A glutamate on one of the target's helices lay among the binding loops of a nanobody, with hydrophobic side chains and further charged residues around it. The target was a DUF6538 domain-containing protein from Pacificimonas flava. All structures and binding effects described here were computed, and none was measured.

Target sequence: MPGPWPHPRSGMFYFRKAIPKDLRPWFEGRHEVKISLQTSDLELARARYAELDAECRQKLILAKSASSHT

Starting nanobody: QVQLQESGGGLVQAGGSLRLSCAASGRTDSIFAMGWFRQAPGKEREFVATILWEIGSTYYTDSVKGRFTISRDNAKNTVYLQMNSLKPDDTAVYYCAAIVRYVTDRYRPEDYDYWGQGTQVTVSS

The two are predicted to dock like this:
Amino acid sequence: MPGPWPHPRSGMFYFRKAIPKDLRPWFEGRHEVKISLQTSDLELARARYAELDAECRQKLILAKSASSHT
Amino acid sequence: QVQLQESGGGLVQAGGSLRLSCAASGRTDSIFAMGWFRQAPGKEREFVATILWEIGSTYYTDSVKGRFTISRDNAKNTVYLQMNSLKPDDTAVYYCAAIVRYVTDRYRPEDYDYWGQGTQVTVSS
Repeated sequence: MPGPWPHPRSGMFYFRKAIPKDLRPWFEGRHEVKISLQTSDLELARARYAELDAECRQKLILAKSASSHT
Repeated sequence: QVQLQESGGGLVQAGGSLRLSCAASGRTDSIFAMGWFRQAPGKEREFVATILWEIGSTYYTDSVKGRFTISRDNAKNTVYLQMNSLKPDDTAVYYCAAIVRYVTDRYRPEDYDYWGQGTQVTVSS
């Protein structure tokens, strides 16, 4: 299951999500979204990951809809 | 530490447009979200719009939906507020603000860690 990514030095967790190639124009050409979850507590990191994942999925759905509309 | 500087305010007639800019400097790599608030004389500072910095998701207060657009320029560390179809009720000092903490809600002034000095927008009828 995808989940929080632990930074190898600090142990702080990150949200990381690859952006599909065809949707990158809606993300300024970036290949990945990477956001600190600002915690080393795995249970808190999982909760924050789920929140950002929902945000990111919604953005990707909107981008996909816009690309097929045009 | 993050410093914020607004610009682009001014006087405009009802129905007109303005674009506000907010340039961020300092430790801008820590920004989680940026937003705009406004304060009319005798009123509380109120939420206008916010953008999640890395994801780009945007949120607006109901009274500005469809008229205002928040956006960002990744290369310039700048957020914008495009204000169209302006009404006299939009007259206020507009403040840029930034969050450098993880927060779940971004609608309250206390959710924001850094603030600009404000720029006046006046909409005449």

Residues are numbered sequentially along each chain, without an antibody numbering scheme. The glutamate was target Glu55, contacted by binder Leu52, Ile55 and Tyr59 in CDR2 and Arg106 in CDR3. Binder Phe32 in CDR1 rested on target Ile35 and Leu52. Every swap was made in the binder, and each variant was compared with the template, the best design up to that point.

The first variant combined G56D in CDR2 with Y102R in CDR3 and was predicted to bind far more weakly. Binder Gly56 had made a backbone hydrogen bond to target Lys59, while Tyr102 had packed and hydrogen-bonded among target Gln38, Arg48, Glu51 and Leu52. No reliable binding mode emerged, and the harm could not be divided between the swaps.

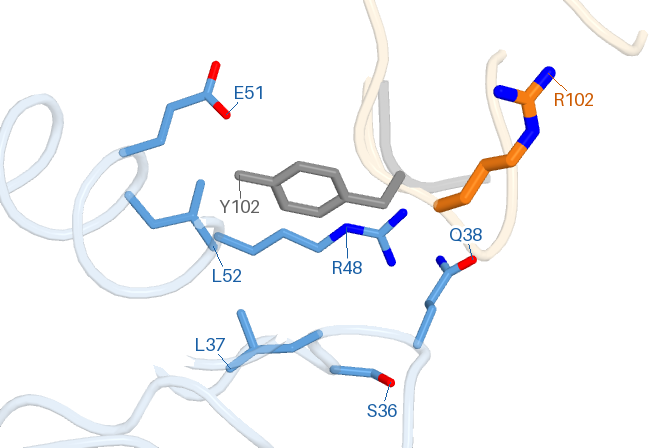
Y102R, overlaid on the template's pose near target Gln38, Arg48, Glu51 and Leu52, with the old side chain gray, the new one orange and target residues blue. These views use one predicted model apiece and draw its polar contacts as dashes; a bond that most other predictions lack is treated as absent in the text.

G56R alone was predicted to be damaging. The glycine's hydrogen bond to target Lys59 gave way to an uncertain placement of the whole binder. The position may need glycine's small size or its unusual backbone freedom.

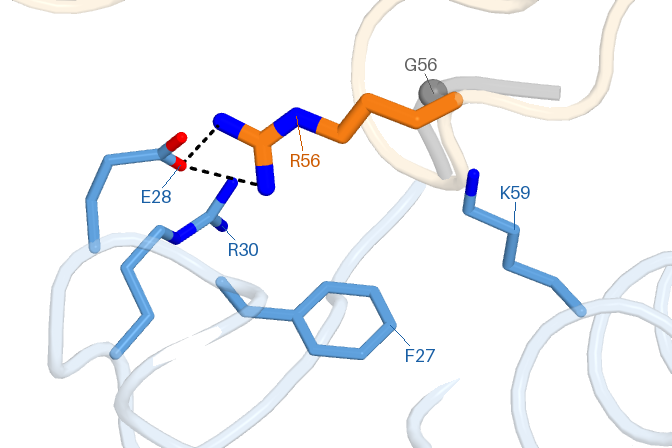
G56R with target Phe27, Glu28, Arg30 and Lys59.

Next door, S57R was predicted to be tolerated, leaving binding about unchanged. The serine had only grazed the target, whereas arginine formed a salt bridge with target Glu55 and lay against Gln58 and Lys59. The cost of desolvating and ordering a long, charged side chain may have offset these contacts. The template kept serine.

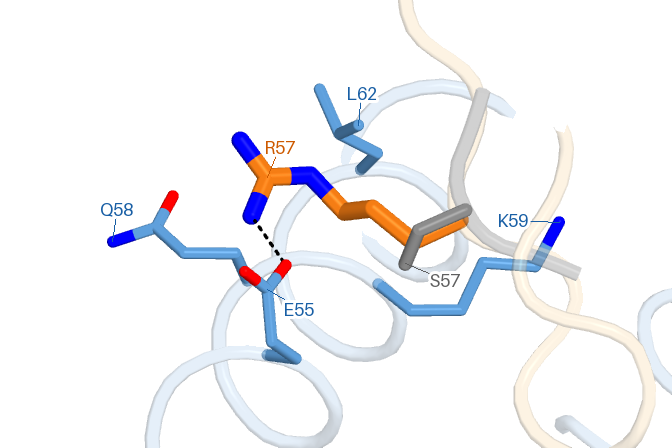
S57R with target Glu55, Gln58, Lys59 and Leu62.

Pairing F32L with I55Q was predicted to be severely damaging. Both original residues had packed against target Ile35, with binder Ile55 also reaching target Glu55, Cys56 and Lys59. The variant could not be placed reliably. Shrinking one hydrophobic residue and making the other polar plausibly weakened their shared patch.

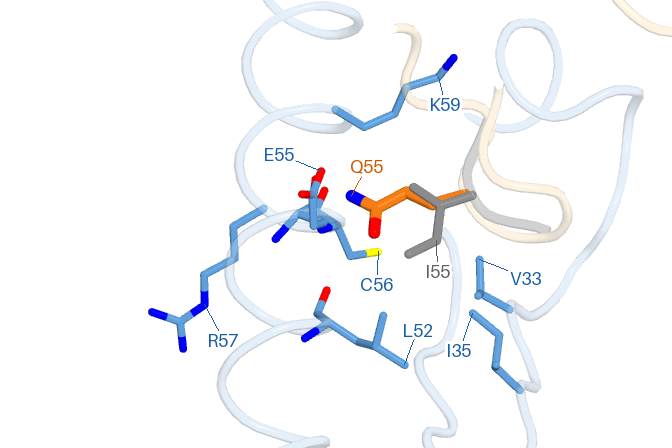
I55Q, overlaid on the template's pose near target Ile35, Glu55, Cys56 and Lys59.

With L52Y, the binder was predicted to bind much more weakly. Its leucine had rested against target Glu55, and tyrosine left no dependable model of the complex. The ring may have been too bulky for the space beside the glutamate.

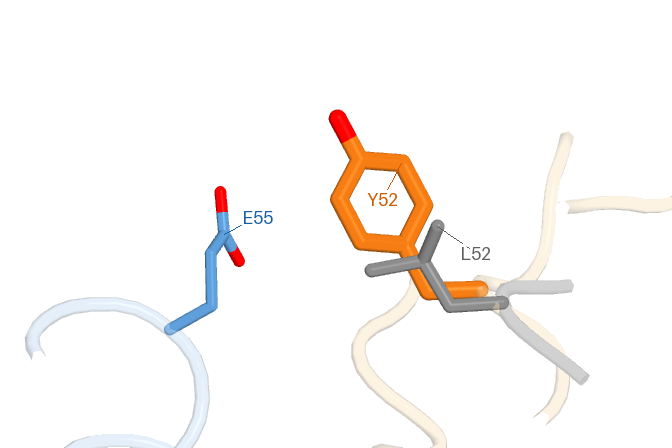
L52Y with target Glu55.

T104S in CDR3 was predicted to be advantageous. Threonine had simply packed against target Glu51, whereas serine formed a hydrogen bond with it. Removing the methyl group probably let the hydroxyl turn toward the carboxylate. This variant became the template, in which binder Ser57 also hydrogen-bonded to target Glu55.

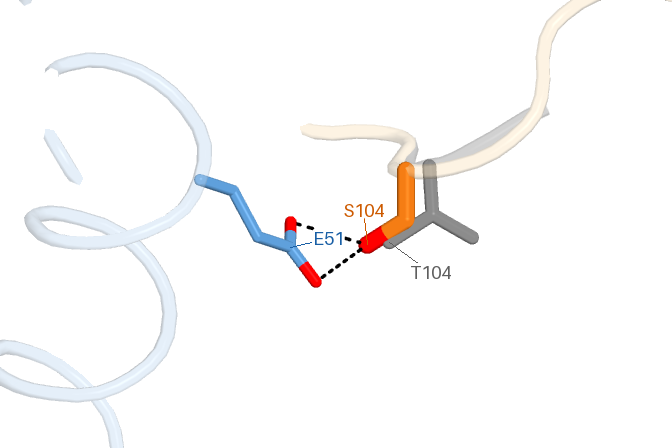
T104S with target Glu51.

A variant carrying Y59E and R101G was predicted to bind far more weakly. Binder Tyr59 had packed and hydrogen-bonded against target Glu55, while Arg101 in CDR3 had only brushed target Gln38. The new complex was too uncertain to read. Repulsion between glutamates was a likely cause, although glycine might also have loosened CDR3.

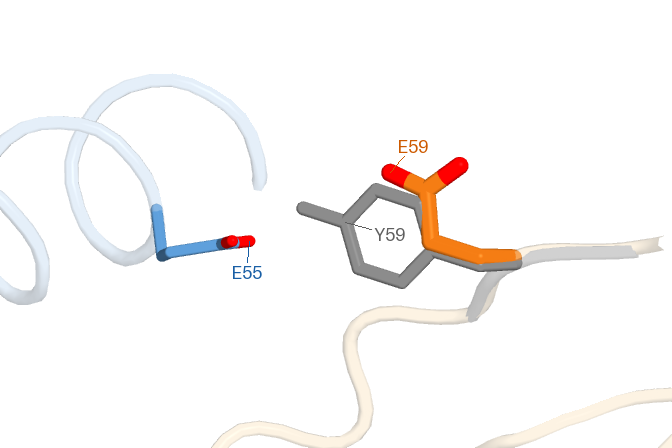
Y59E, overlaid on the template's pose near target Glu55.

Together, F32N, S57E and Y102N were predicted to be highly damaging. They removed the aromatic rings resting on target Leu52 and replaced a hydrogen-bond donor to target Glu55 with a like charge. No convincing arrangement was found, and any of the three could have been responsible.

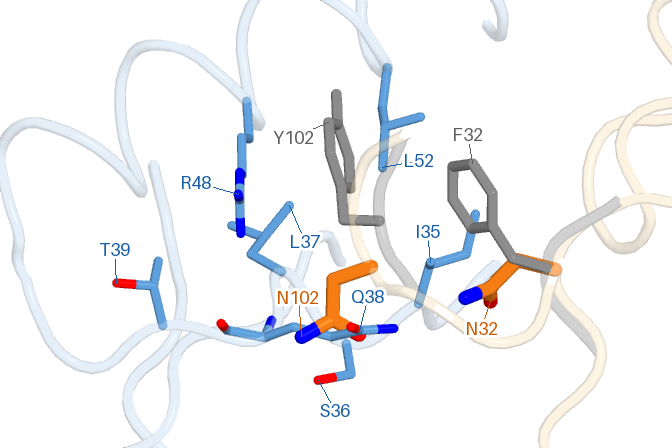
Y102N and F32N, overlaid on the template's pose near target Ile35, Gln38, Arg48 and Leu52.

The single swap I55Y was predicted to make binding much weaker. Isoleucine had nestled among target Ile35, Leu52, Glu55, Cys56 and Lys59, but with tyrosine the binder had no well-defined position. This hollow seemed to select for shape as well as hydrophobicity.

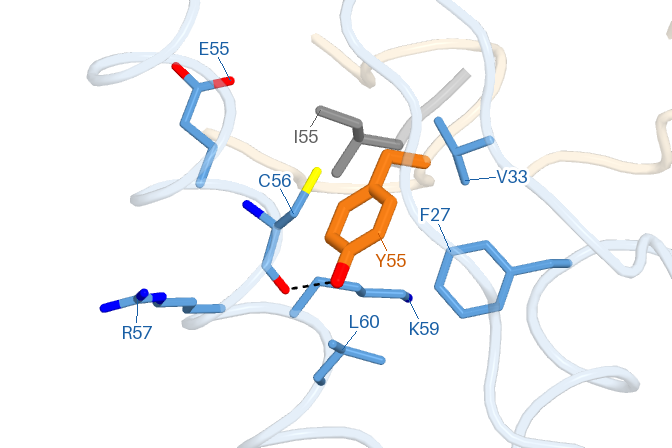
I55Y with target Val33, Glu55, Cys56 and Lys59.

L52D, I55V and S57N, all in CDR2, were jointly predicted to be very damaging. Each original residue had touched target Glu55, and the variant gave no trustworthy contacts to compare. Aspartate may have repelled the glutamate, and valine may have underfilled the hollow.

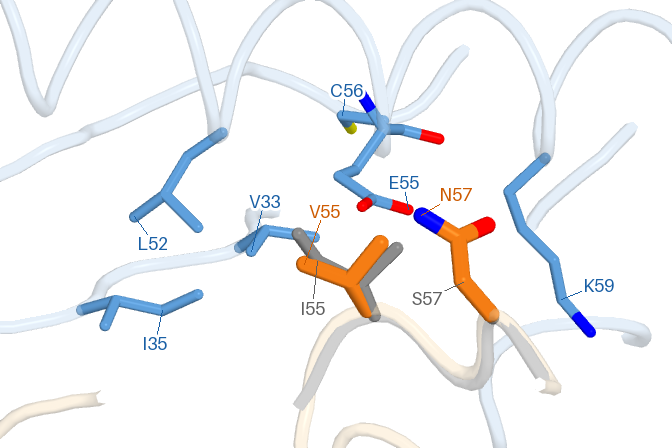
I55V and S57N, overlaid on the template's pose near target Ile35, Glu55, Cys56 and Lys59.

The combination of E54D, Y59I and S104A was predicted to bind more weakly. The shorter binder Asp54 kept the backbone hydrogen bond to target Arg30 and the packing on Ile35, but lost the salt bridge to Arg30. Binder Ile59 made no lasting contact, and Ala104 could not hydrogen-bond to target Glu51. Binder Leu52 also slipped off target Glu55, so the loss had several possible sources.

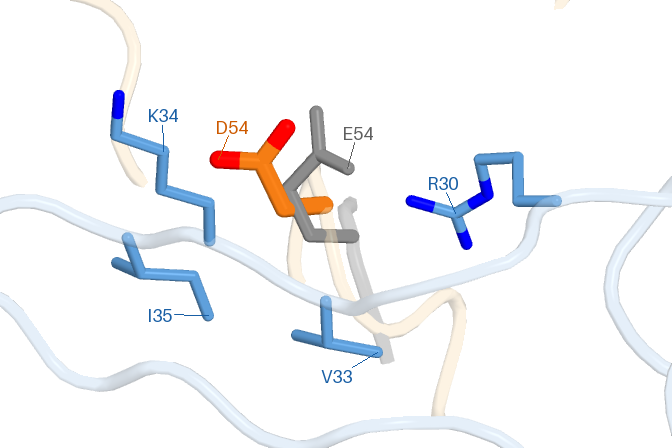
E54D with target Arg30, Val33, Lys34 and Ile35.

Much weaker binding was predicted for L52T with I55V and R101E. The first two swaps trimmed side chains that had packed on target Glu55, and the third reversed a charge near target Gln38. Without a credible model of the complex, their effects could not be separated.

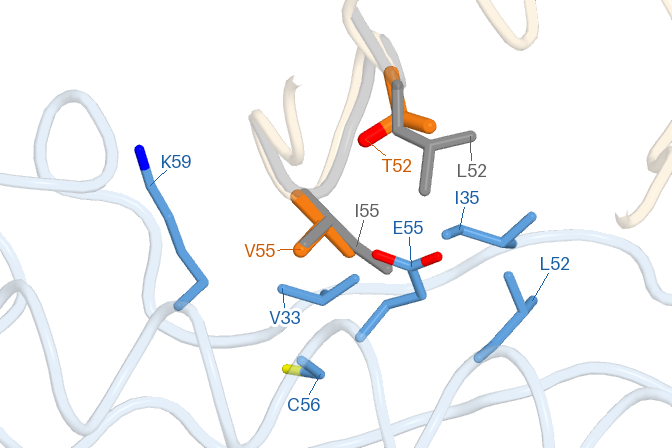
I55V and L52T, overlaid on the template's pose near target Ile35, Leu52, Glu55 and Cys56.

R106Y by itself was predicted to be severely damaging. The arginine had formed a salt bridge with target Glu55, which neutral tyrosine could not reproduce, and the binder no longer settled into a reliable position. The charge pair was probably an important anchor.

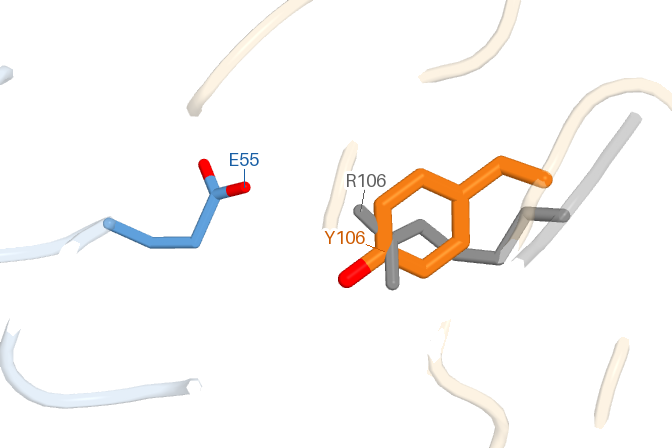
R106Y with target Glu55.

The variant with L52I, I55V and S104G was predicted to bind far more weakly. Its swaps reshaped the packing around target Glu55 and removed the hydroxyl bonded to target Glu51. Although the CDR2 changes were chemically conservative, the three together left the binding mode unresolved.

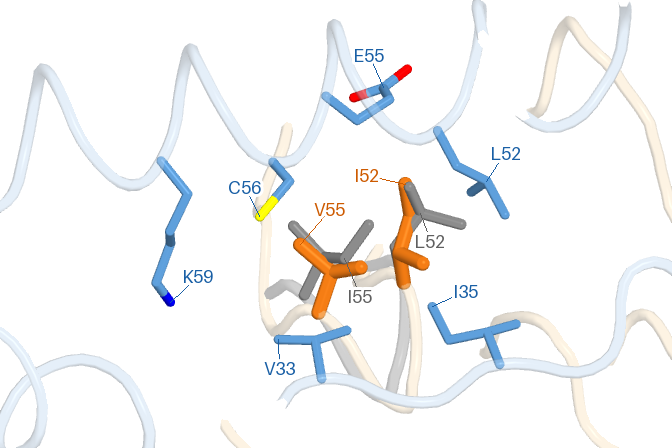
I55V and L52I with target Ile35, Leu52, Glu55 and Cys56.

L52H, S57L and R101D in combination were predicted to be highly damaging. They replaced the leucine and serine touching target Glu55 and put an acid near target Gln38. The resulting geometry was uncertain. As in the other variants that altered binder Leu52, its close fit may have been lost.

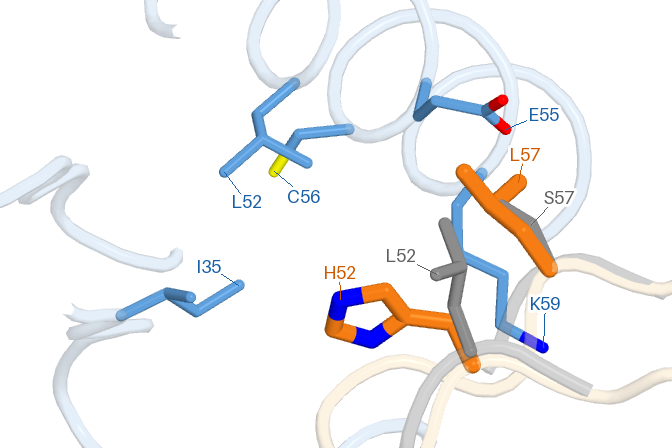
S57L and L52H, overlaid on the template's pose near target Glu55, Cys56 and Lys59.

E54I with Y59K was predicted to bind more tightly. Binder Ile54 gave up the glutamate's salt bridge and backbone hydrogen bond to target Arg30, and instead packed on Arg30, Val33 and Ile35. Binder Lys59 exchanged the tyrosine's hydrogen bond to target Glu55 for a salt bridge. Elsewhere, binder Ser57 gained packing on that glutamate, and framework Asn74 hydrogen-bonded to target Arg30. Broader hydrophobic coverage or better charge pairing could have explained the gain, and both swaps entered the template.

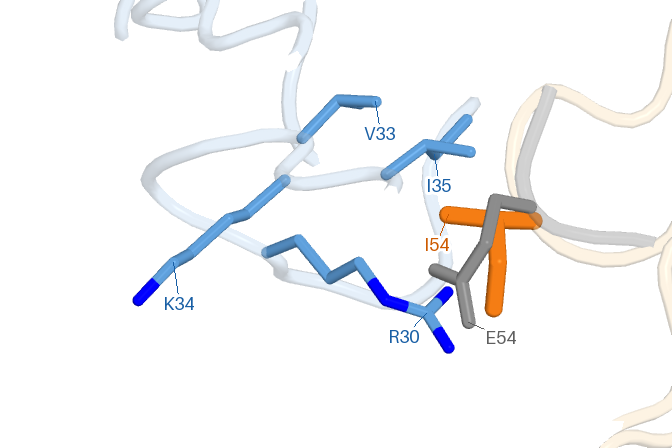
E54I with target Arg30, Val33, Lys34 and Ile35.

On this template, S57L and K59Y were predicted to be strongly damaging. Binder Leu57 lost the serine's hydrogen bond but packed on target Glu55, Gln58 and Lys59, while the restored tyrosine traded the salt bridge to target Glu55 for a hydrogen bond. Binder Ile55 lost touch with target Leu52 and Glu55, and Tyr102 lost its hydrogen bond to the backbone of target Arg48, suggesting a shift across the interface.

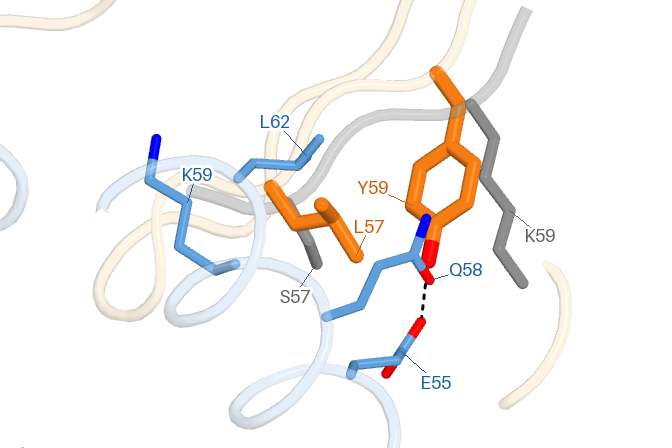
S57L and K59Y with target Glu55, Gln58, Lys59 and Leu62.

S57L and K59Y accompanied by E110S in CDR3 were predicted to bind far more weakly than the template. Binder Glu110 had made no persistent contact with the target. With it replaced, and the serine and lysine beside target Glu55 gone, the complex could not be modelled with confidence.

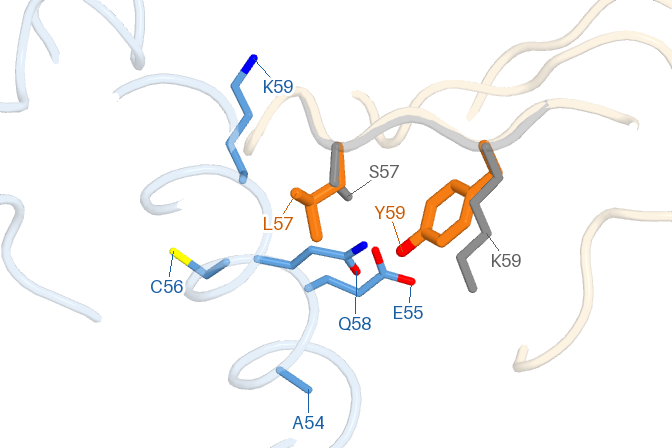
S57L and K59Y, overlaid on the template's pose near target Glu55, Gln58 and Lys59.

S57L and K59Y accompanied by D111S in CDR3 were predicted to be advantageous. Binder Leu57 and Tyr59 made the same contacts as in the two-swap variant, and Ile55 again lost target Leu52 and Glu55. However, Tyr102 kept its bond to target Arg48, and framework Arg72 and Asn74 gained packing and a backbone hydrogen bond, respectively, with target Glu28. Only D111S distinguished this variant from the pair alone, yet neither residue at that position touched the target steadily. The contacts did not explain how it acted, though an effect on loop shape was possible. All three swaps were kept.

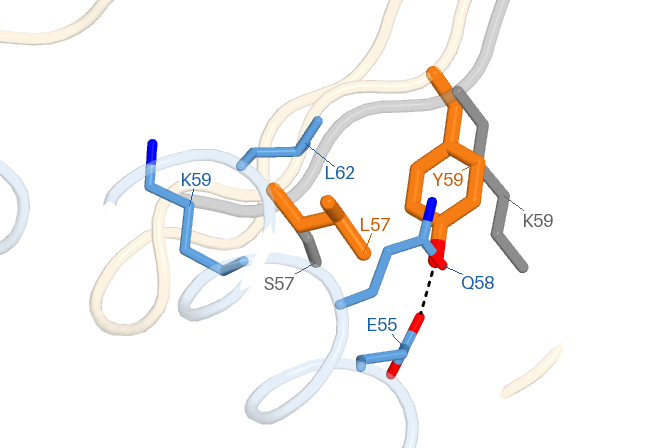
S57L and K59Y with target Glu55, Gln58, Lys59 and Leu62.

This variant was the best overall and was predicted to bind far more tightly than the starting nanobody, with a confidently modelled interface. It carried E54I, S57L, T104S and D111S, with binder position 59 back at tyrosine.

Final nanobody: QVQLQESGGGLVQAGGSLRLSCAASGRTDSIFAMGWFRQAPGKEREFVATILWIIGLTYYTDSVKGRFTISRDNAKNTVYLQMNSLKPDDTAVYYCAAIVRYVSDRYRPESYDYWGQGTQVTVSS

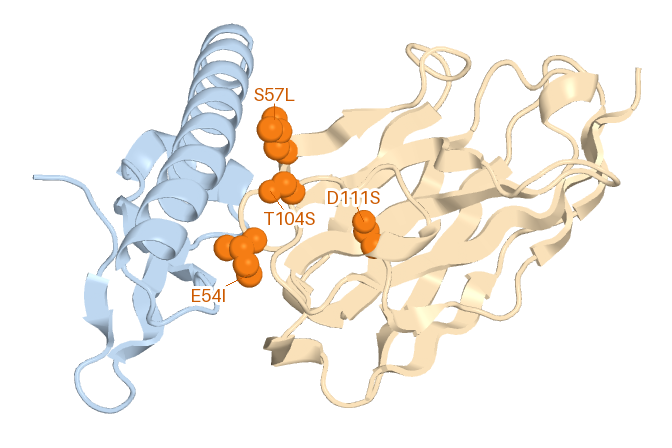
The final complex, with the target pale blue, the binder pale orange and side chains that differ from the start shown as orange spheres.

The predictions favored a binder that surrounded target Glu55 with a positive charge at Arg106, a closely fitting Leu52, and a hydrogen-bonding tyrosine or a lysine at position 59. They also favored hydrophobic cover for target Ile35 from binder Phe32, Ile54 and Ile55, with glycine at position 56 beside target Lys59. In CDR3, the small hydroxyl side chain of Ser104 suited target Glu51, while Tyr102 spanned target Gln38, Arg48, Glu51 and Leu52. Framework Arg72 and Asn74 secured the target loop bearing Glu28 and Arg30. Binder Phe32 and Tyr102 were only changed alongside other residues, so their individual worth remained an inference, and Leu57 was favored only in company with Ser111.

The clearest things to avoid were tyrosine at binder positions 52, 55 or 106 and arginine at 56. Combinations that shortened Ile55 or placed an acid beside target Glu55 were also consistently disfavored.